# Shaping an antibody against a sulfur carrier protein

One lysine stands out on this target: it projects from a loop into a cluster of antibody aspartates. The target is the molybdopterin synthase sulfur carrier subunit from unclassified Flavobacteriaceae, and the binder is an antibody Fv. All structures and binding effects described here are predicted by computer, not measured in a laboratory.

Target sequence: MEMKLRYFGQLQEATGKKEEVLTEAFETLGNLRNFLVKRYPELNHVNFKIAQDNKIDSDSSSLSGNLIDLLPPFSGG

Starting design: VH: EVQLQQFGAELVKPGASVKISCKASGYTFTDHMMDWVKQSHGKSLEWIGDISPRYGFSVYNQKFKGKATLTVDKSSSTAYMELRSLTSEDTAIYYCARDYHATLDHWGQGTSVTVSS VL: DIVMTQSPSSLSVSAGEKVTMSCKSSQSLLDKTINVNLLAWYQQKPGQPPKLLISGGTTRQSGVPDRFTGSGSGTDFTLTISSVQAEDLAVYYCQNYYKTPLTFGAGTKLELK

This is the structural model for those sequences.
């Protein structure tokens, strides 16, 4: 299963990417978070949120789609 | 039809700031990031940064941190770039461009910023 | 930052001729997961903004004529125009979109004799 990740704000700087495709399977958003922090250690310094289906979900949520937005802590907007 | 409308010219004094606009139409404004690109006379294109209209987050090329500030107004589908502390090195054409899978698939006409001595 | 180097800086050709221009990156642009080079080509005609021609190293944008072909992989990329027409007079830029900051080559100017 291909999954597209999009990186917003300082997460683009931390990963060096605007977007990326993963083929790994994850049961939960927490599993995805752990994978990303291992791949990009600079993400460990950011309390980032994971959004799917146009909403921010908890780490216990199942992956529900193939498009995931990675968001820094909101400061506005 | 996707369109990004910019106005053609700004003449500004050194040390001042300028805010240029990019009005989007023909697509859902919040579905795509908006990028900004500088083209100096006789030089290549330089990526300034991007902003997400959906989330309000922006990213800057390190060269432009402190120089450029990106904002959006979702209600008018308009992106803005403010350039501060202008010098002659900021004289250039500035484009907005729509992000599509990290490429820039539609571009505005550009705004020419001239910093007078 | 990924440095993009284009050559030659300019070309002067007759209508109907085949042209080839080079773009080299300081690092590989190949996304091994999807087997796609994250390299774009843009055309900029005088007095106009750039226009996206090719993404993924080889994929023509909608409305781009078949005479434009992108090829190459890794660090070495080529844009070929099989039979140059008058409306192809422009500067052509390659662009890295593998890593931020996005970076452009200095351009290859195509002129008609």
């Amino acid at each position: 299963m291909e999954m597209k990740l999009r990186y917003f704000g300082q997460l683009q700087e931390a990963t060096g990417k605007k977007e990326e495709v993963l083929t790994e399977a994850f049961e939960t958003l927490g599993n995805l978070r752990n994978f990303l922090v291992k791949r990009y250690p600079e993400l460990n310094h950011v309390n980032f949120k994971i959004a799917q289906d146009n909403k921010i979900d908890s780490d216990s949520s199942s992956l529900s789609g193939n498009l995931i937005d990675l968001l820094p802590p909101f400061s506005g907007g | 039809e996707v369109q990004l409308q910019q106005f053609g010219a700004e003449l500004v004094k050194p040390g001042a700031s300028v805010k240029i606009s990019c009005k989007a139409s023909g697509y859902t404004f919040t579905d795509h990031m908006m990028d900004w690109v500088k083209q100096s006379h006789g030089k290549s294109l330089e990526w300034i940064g991007d902003i997400s209209p959906r989330y309000g987050f922006s990213v800057y090329n390190q060269k432009f941190k402190g120089k450029a500030t990106l904002t959006v107004d979702k209600s008018s589908s308009t992106a803005y770039m403010e350039l501060r502390s202008l010098t002659s090195e900021d004289t250039a054409i500035y484009y907005c461009a729509r992000d599509y899978h990290a490429t820039l698939d539609h571009w505005g006409q550009g705004t020419s910023v001239t910093v007078s001595s | 930052d990924i440095v993009m180097t284009q050559s030659p800086s300019s070309l002067s050709v007759s209508a109907g001729e085949k042209v080839t221009m080079s773009c080299k990156s300081s690092q590989s642009l190949l996304d091994k997961t999807i087997n796609v080079n994250l390299l774009a080509w843009y055309q900029q005609k005088p007095g106009q903004p750039p226009k996206l021609l090719i993404s993924g190293g080889t994929t023509r944008q909608s409305g781009v004529p078949d005479r434009f072909t992108g090829s190459g992989s890794g660090t070495d990329f080529t844009l070929t125009i099989s039979s140059v027409q008058a409306e192809d007079l422009a500067v052509y830029y390659c662009q890295n979109y593998y890593k931020t900051p996005l970076t452009f080559g200095a351009g290859t100017k195509l002129e008609l004799k």

The prefixes H: and L: mark the antibody's heavy and light chains, and target residues have no prefix. Numbering is sequential along each chain rather than by an antibody scheme.

The lysine, K18, forms salt bridges with H:D35, H:D50 and H:D99. Nearby, the target's F8 rests against H:M33, H:S52, H:Y55 and H:F57. Each mutant is built on, and compared with, the best design so far, called the baseline.

## 1. H:Y55W and L:I34S

Together, H:Y55W in CDR-H2 and L:I34S in CDR-L1 are predicted to improve binding. Tryptophan keeps the tyrosine's packing against F8, D69 and L71 and its hydrogen bond to D69, while the larger ring also reaches A51 and N54. Serine gives up the isoleucine's contact with V21. Broader aromatic packing is a plausible benefit, but the two effects cannot be separated. Both substitutions enter the baseline.

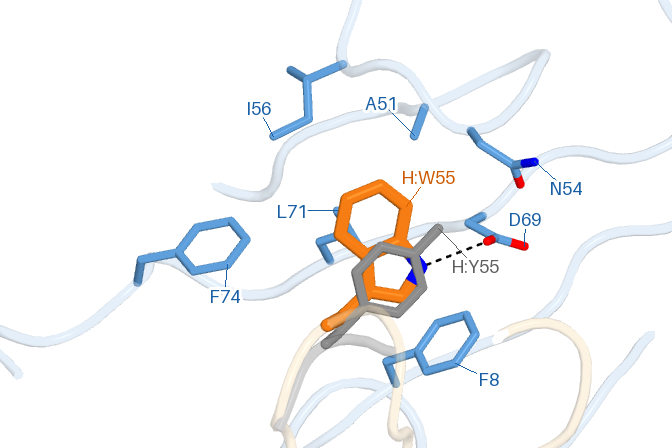
H:Y55W beside F8, A51, N54, D69 and L71, with the old side chain gray, the new one orange and target residues blue. Each close-up shows one of several predicted models, with close polar atoms joined by dashes; only those that persist from model to model count as bonds in the text.

## 2. H:H101D

In CDR-H3, H:H101D is predicted to be harmless but brings no gain. Histidine hydrogen-bonds to K4 and lies against both K4 and E19. Aspartate makes a salt bridge with K4 but also puts a negative charge near E19, so attraction and repulsion may cancel. The baseline keeps histidine.

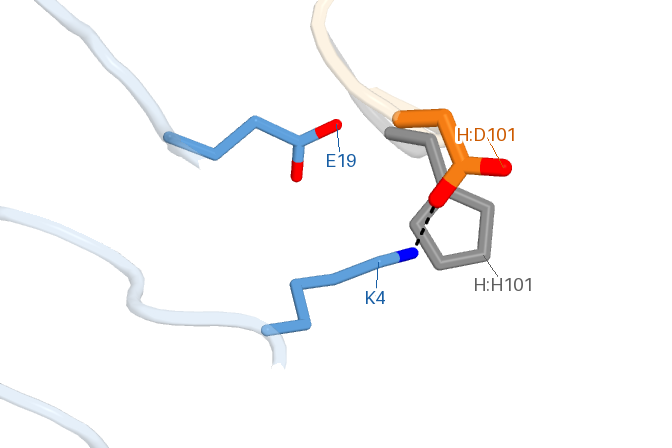
H:H101D with the target's K4 and E19.

## 3. L:T100E

The CDR-L3 substitution L:T100E is predicted to be very harmful. Threonine touches K18, and its backbone hydrogen-bonds to that of G16. With glutamate, the antibody cannot be placed reliably on the target, leaving no new contacts to interpret. One possibility is that a negative charge fits poorly so near E13.

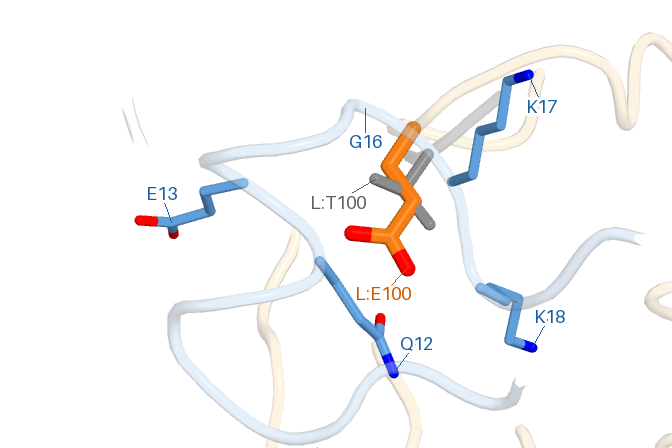
L:T100E near the target's Q12, E13, G16, K17 and K18.

## 4. H:S52H

H:S52H, in CDR-H2, is far inferior by the score. The small serine sits directly against F8, and the histidine mutant yields no trustworthy model of the complex. A ring may be hard to accommodate among the side chains already gathered around F8.

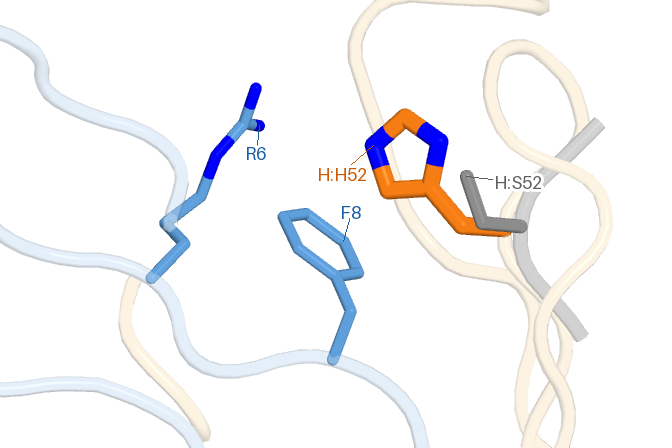
H:S52H with R6 and F8 of the target.

## 5. L:L102F

L:L102F in CDR-L3 is predicted to impair binding. Both side chains pack against K18, but contacts shift elsewhere. L:D31 gains a salt bridge with K17 and L:T33 a hydrogen bond to R39, while H:H101 loses its packing with K4 and E19, and L:T33 leaves V21. The bulkier ring may unsettle the surrounding fit.

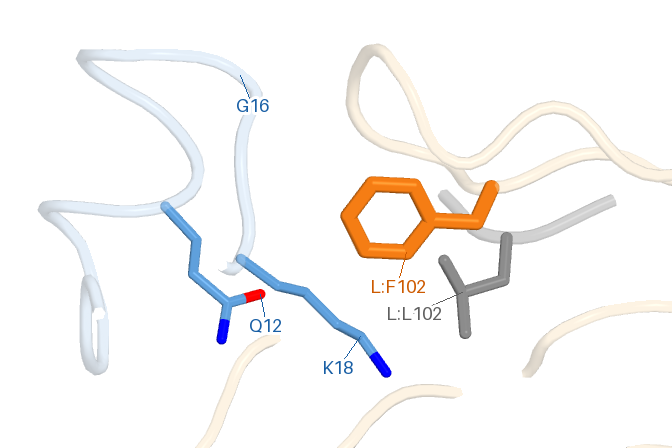
L:L102F next to the target's Q12, G16 and K18.

## 6. H:D31Y

The CDR-H1 mutant H:D31Y is inferior by the score. Its backbone hydrogen bond to R6 survives, but the tyrosine ring finds no new partner. Elsewhere, H:H101 stops packing against E19, and H:R54 is no longer near the like-charged R6. These mixed changes do not clearly explain the loss.

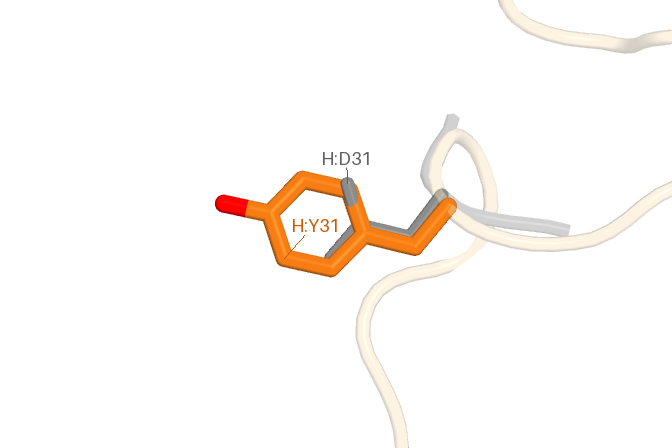
H:D31Y, with no target residue near enough to be drawn.

## 7. H:H101F

H:H101F is predicted to be harmful. Phenylalanine covers more of the target's strands than histidine does, adding R6 and L67 to K4 and E19, but it cannot make the hydrogen bond to K4. Some CDR-L1 contacts also shift. On this largely charged patch, extra nonpolar surface seems a poor trade for a polar interaction.

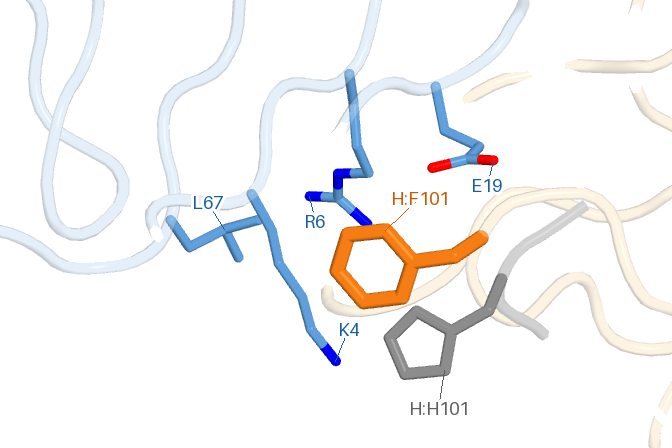
H:H101F among the target's K4, R6, E19 and L67.

## 8. H:H101Y

H:H101Y is also inferior by the score. Tyrosine reaches the same residues as phenylalanine, and its hydroxyl does not restore the hydrogen bond to K4. H:W55 also loses its packing against D69. Taken with the tolerated aspartate, this suggests that the position prefers a compact polar side chain.

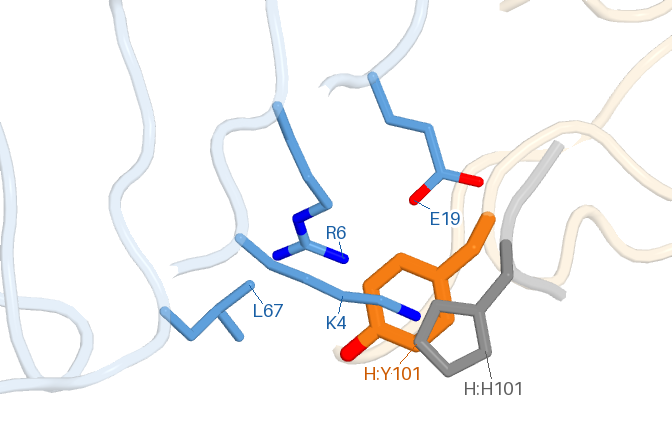
H:H101Y shown with the target's K4, R6, E19 and L67.

## 9. L:T100I

L:T100I is predicted to improve binding greatly. The backbone hydrogen bond to G16 remains, while the packing moves from K18 to Q12, E13 and G16, where a helix gives way to a loop. Isoleucine is branched like threonine but larger and nonpolar, which probably lets it settle against the carbon-rich parts of these residues. Although H:H101 loses contact with E19, this mutant becomes the baseline.

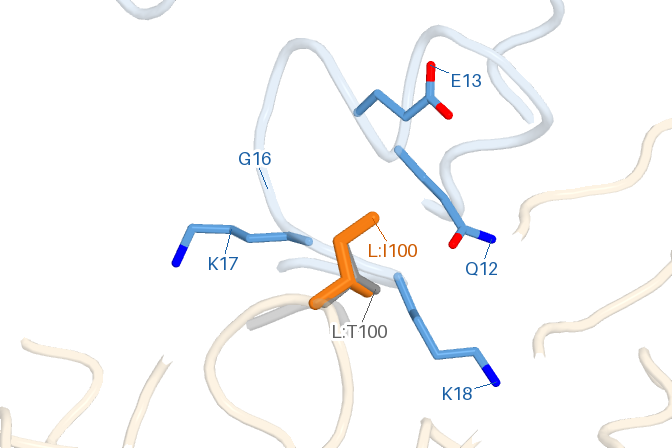
L:T100I alongside the target's Q12, E13, G16, K17 and K18.

## 10. H:W55V

H:W55V is predicted to impair binding severely. Tryptophan spans F8, A51, N54, D69 and L71 and donates a hydrogen bond to D69. With valine, no dependable binding arrangement emerges. Its short side chain presumably cannot cover this surface, and it has no donor for D69.

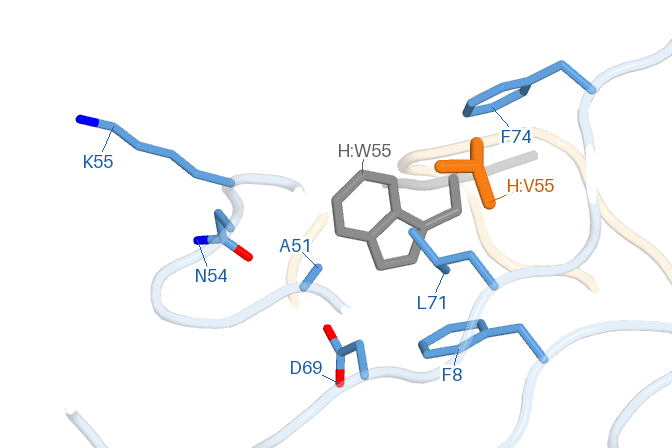
H:W55V amid target residues including F8, A51, N54, D69 and L71.

## 11. H:S52I and H:R54S

The CDR-H2 pair H:S52I and H:R54S is far inferior by the score. Isoleucine still touches F8, but serine drops the arginine's hydrogen bond and packing with the target's N54. Neighboring H:W55 picks up I56 while losing A51 and its hydrogen bond to D69. Either substitution, or both, could be disturbing the tryptophan's fit.

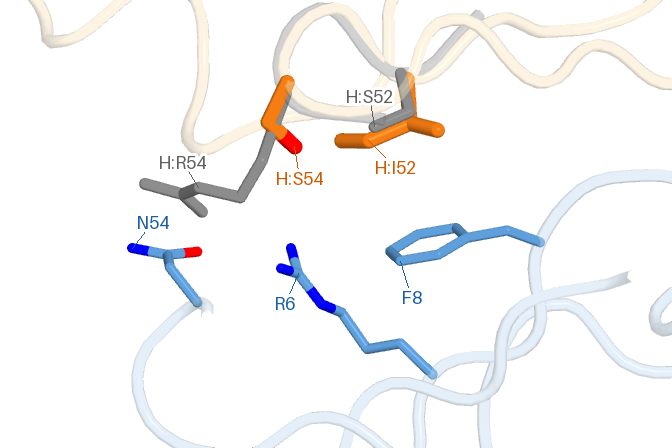
H:S52I and H:R54S with the target's R6, F8 and N54.

## 12. H:D31L and H:V59I

Combining H:D31L with the CDR-H2 substitution H:V59I is predicted to be very harmful. Leucine only grazes R6, and the backbone hydrogen bond is gone. Isoleucine retains the valine's contacts with G9 and Q12 and extends to E13. The lost bond or crowding against the helix might matter, but this pair does not reveal which substitution is responsible.

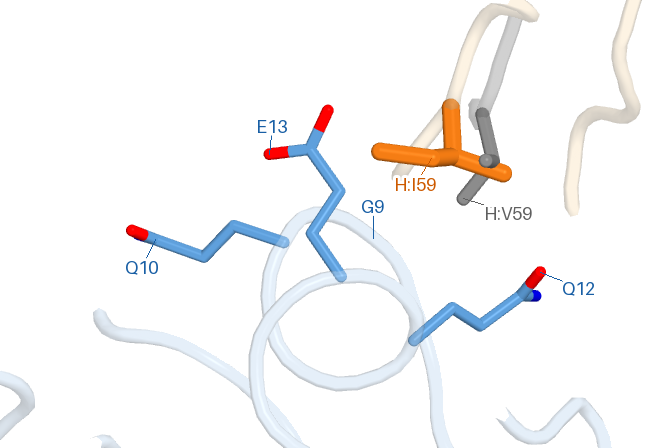
H:V59I beside the target's G9, Q10, Q12 and E13.

## 13. H:V59Q

On its own, H:V59Q is predicted to impair binding sharply. Glutamine keeps the packing with G9 and Q12, adds E13 and hydrogen-bonds to the backbone of G9, so the contacts alone do not explain the result. The space may suit only a short side chain, or burying an amide may cost more than the new bond returns.

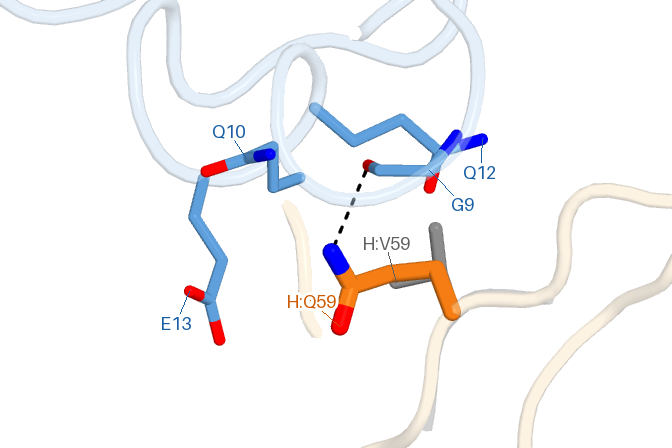
H:V59Q with G9, Q10, Q12 and E13 of the target.

## 14. H:M33N

H:M33N in CDR-H1 is predicted to be harmless, with no advantage. Methionine lies against F8, whereas the shorter, polar asparagine only brushes F8 and Q12. This part of the packing around F8 appears dispensable, perhaps because CDR-H2 supplies most of it. Methionine stays in the baseline.

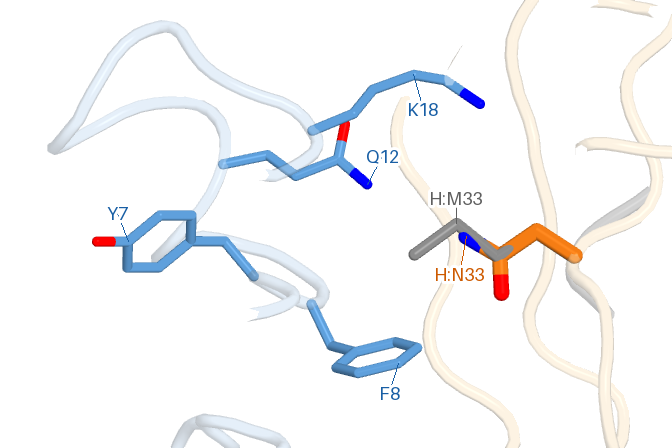
H:M33N near the target's Y7, F8, Q12 and K18.

## 15. H:D31E

H:D31E is about level with the baseline by the score and is not adopted. Glutamate makes only slight contact with R6 and loses the backbone hydrogen bond. Tyrosine keeps that bond yet fares worse, so a negative charge in the vicinity of R6 may matter more than the bond itself.

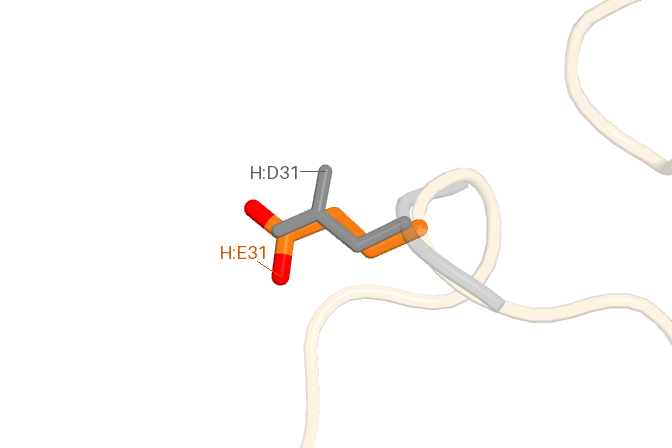
H:D31E, with no target residue within drawing distance.

## 16. L:L38Y

The CDR-L1 substitution L:L38Y is predicted to be helpful. Leucine has no lasting contact with the target, but tyrosine reaches a strand, packing against E20 and hydrogen-bonding to the backbone of V21. Meanwhile, H:H101 switches its hydrogen bond from K4 to E19, H:A102 leaves K18, and L:D31 comes near the like-charged E20. The tyrosine's reach and polar tip probably account for the gain, and it joins the baseline.

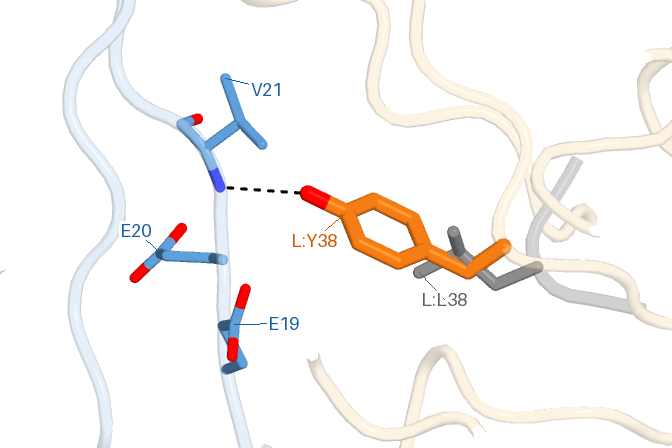
L:L38Y next to the target's E19, E20 and V21.

## 17. L:I100N

L:I100N is inferior by the score. Asparagine preserves the backbone bond to G16 and adds a hydrogen bond to Q12, but it gives up the isoleucine's packing against Q12, E13 and G16. Together with the threonine and glutamate results, this suggests that nonpolar packing is worth more here than a polar group.

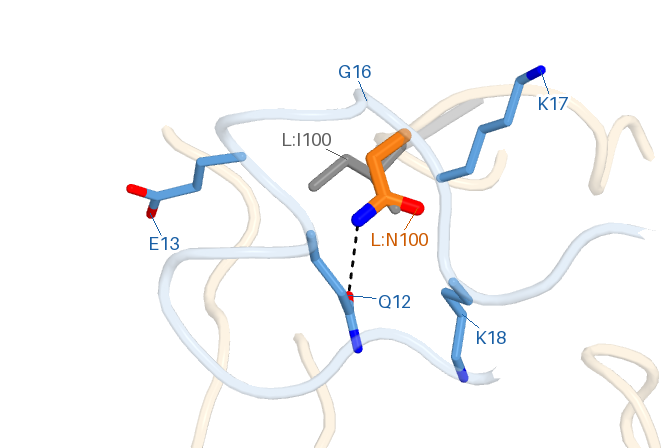
L:I100N with the target's Q12, E13, G16, K17 and K18.

## 18. H:S52Y

H:S52Y is predicted to impair binding. Tyrosine maintains the contact with F8 and gains a hydrogen bond to R6, but H:W55 loses its packing against F8 and A51. The new ring seems to compete with the tryptophan for room. Size cannot be the whole story, since the smaller histidine causes a larger drop from its own baseline.

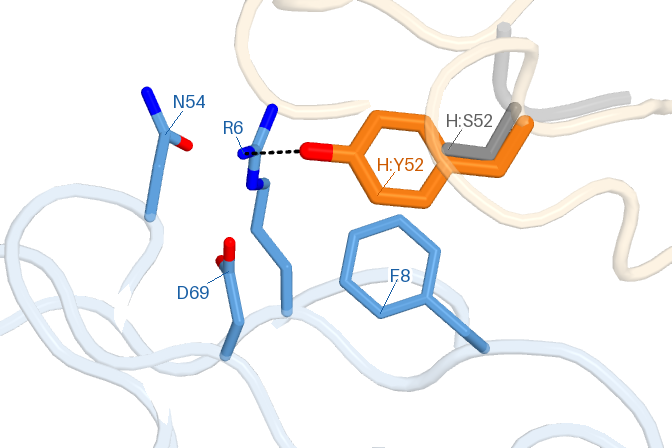
H:S52Y among the target's R6, F8, N54 and D69.

## The final design

Mutant 16 is the best overall, carrying H:Y55W, L:I34S, L:L38Y and L:T100I. It is far superior to the starting design by the score, and its interface is modelled with confidence.

Final sequence: VH: EVQLQQFGAELVKPGASVKISCKASGYTFTDHMMDWVKQSHGKSLEWIGDISPRWGFSVYNQKFKGKATLTVDKSSSTAYMELRSLTSEDTAIYYCARDYHATLDHWGQGTSVTVSS VL: DIVMTQSPSSLSVSAGEKVTMSCKSSQSLLDKTSNVNYLAWYQQKPGQPPKLLISGGTTRQSGVPDRFTGSGSGTDFTLTISSVQAEDLAVYYCQNYYKIPLTFGAGTKLELK

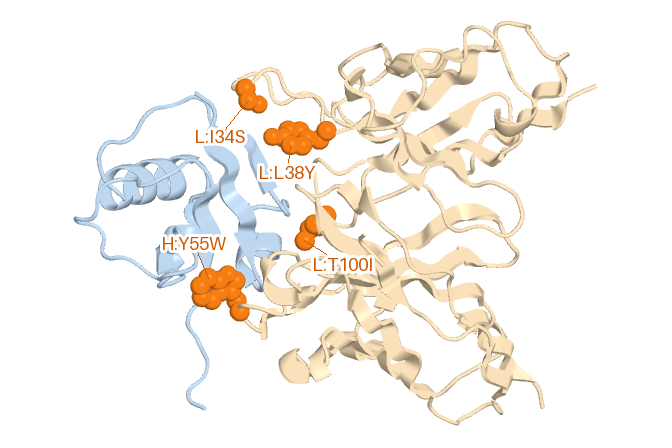
The whole final complex, with the target pale blue, the binder pale orange and side chains that differ from the start as orange spheres.

## What this target wants from a binder

The predictions favor aromatic cover over the target's F8 and L71. H:W55 provides a broad ring and a hydrogen bond to D69, while H:F57 extends the packing to P72 and F74. Around K18, the favored design retains the acidic H:D35, H:D50 and H:D99, although these residues, like H:F57, are never varied. Beside K18, L:L102 does better than phenylalanine.

On the light chain, the predictions favor the branched, nonpolar L:I100 against Q12, E13 and G16, and L:Y38 reaching the backbone of V21. On the heavy chain, they favor small side chains at H:52 and H:59, a compact polar one at H:101 and an acidic one at H:31. H:33 accepts either methionine or asparagine.

The changes to avoid, by these predictions, are shrinking H:W55 to valine, enlarging H:S52 or H:V59, putting a polar or acidic side chain at L:100, and placing phenylalanine or tyrosine at H:101. Several inferior mutants gain a hydrogen bond or extra packing, so each new contact has to be weighed against what it displaces.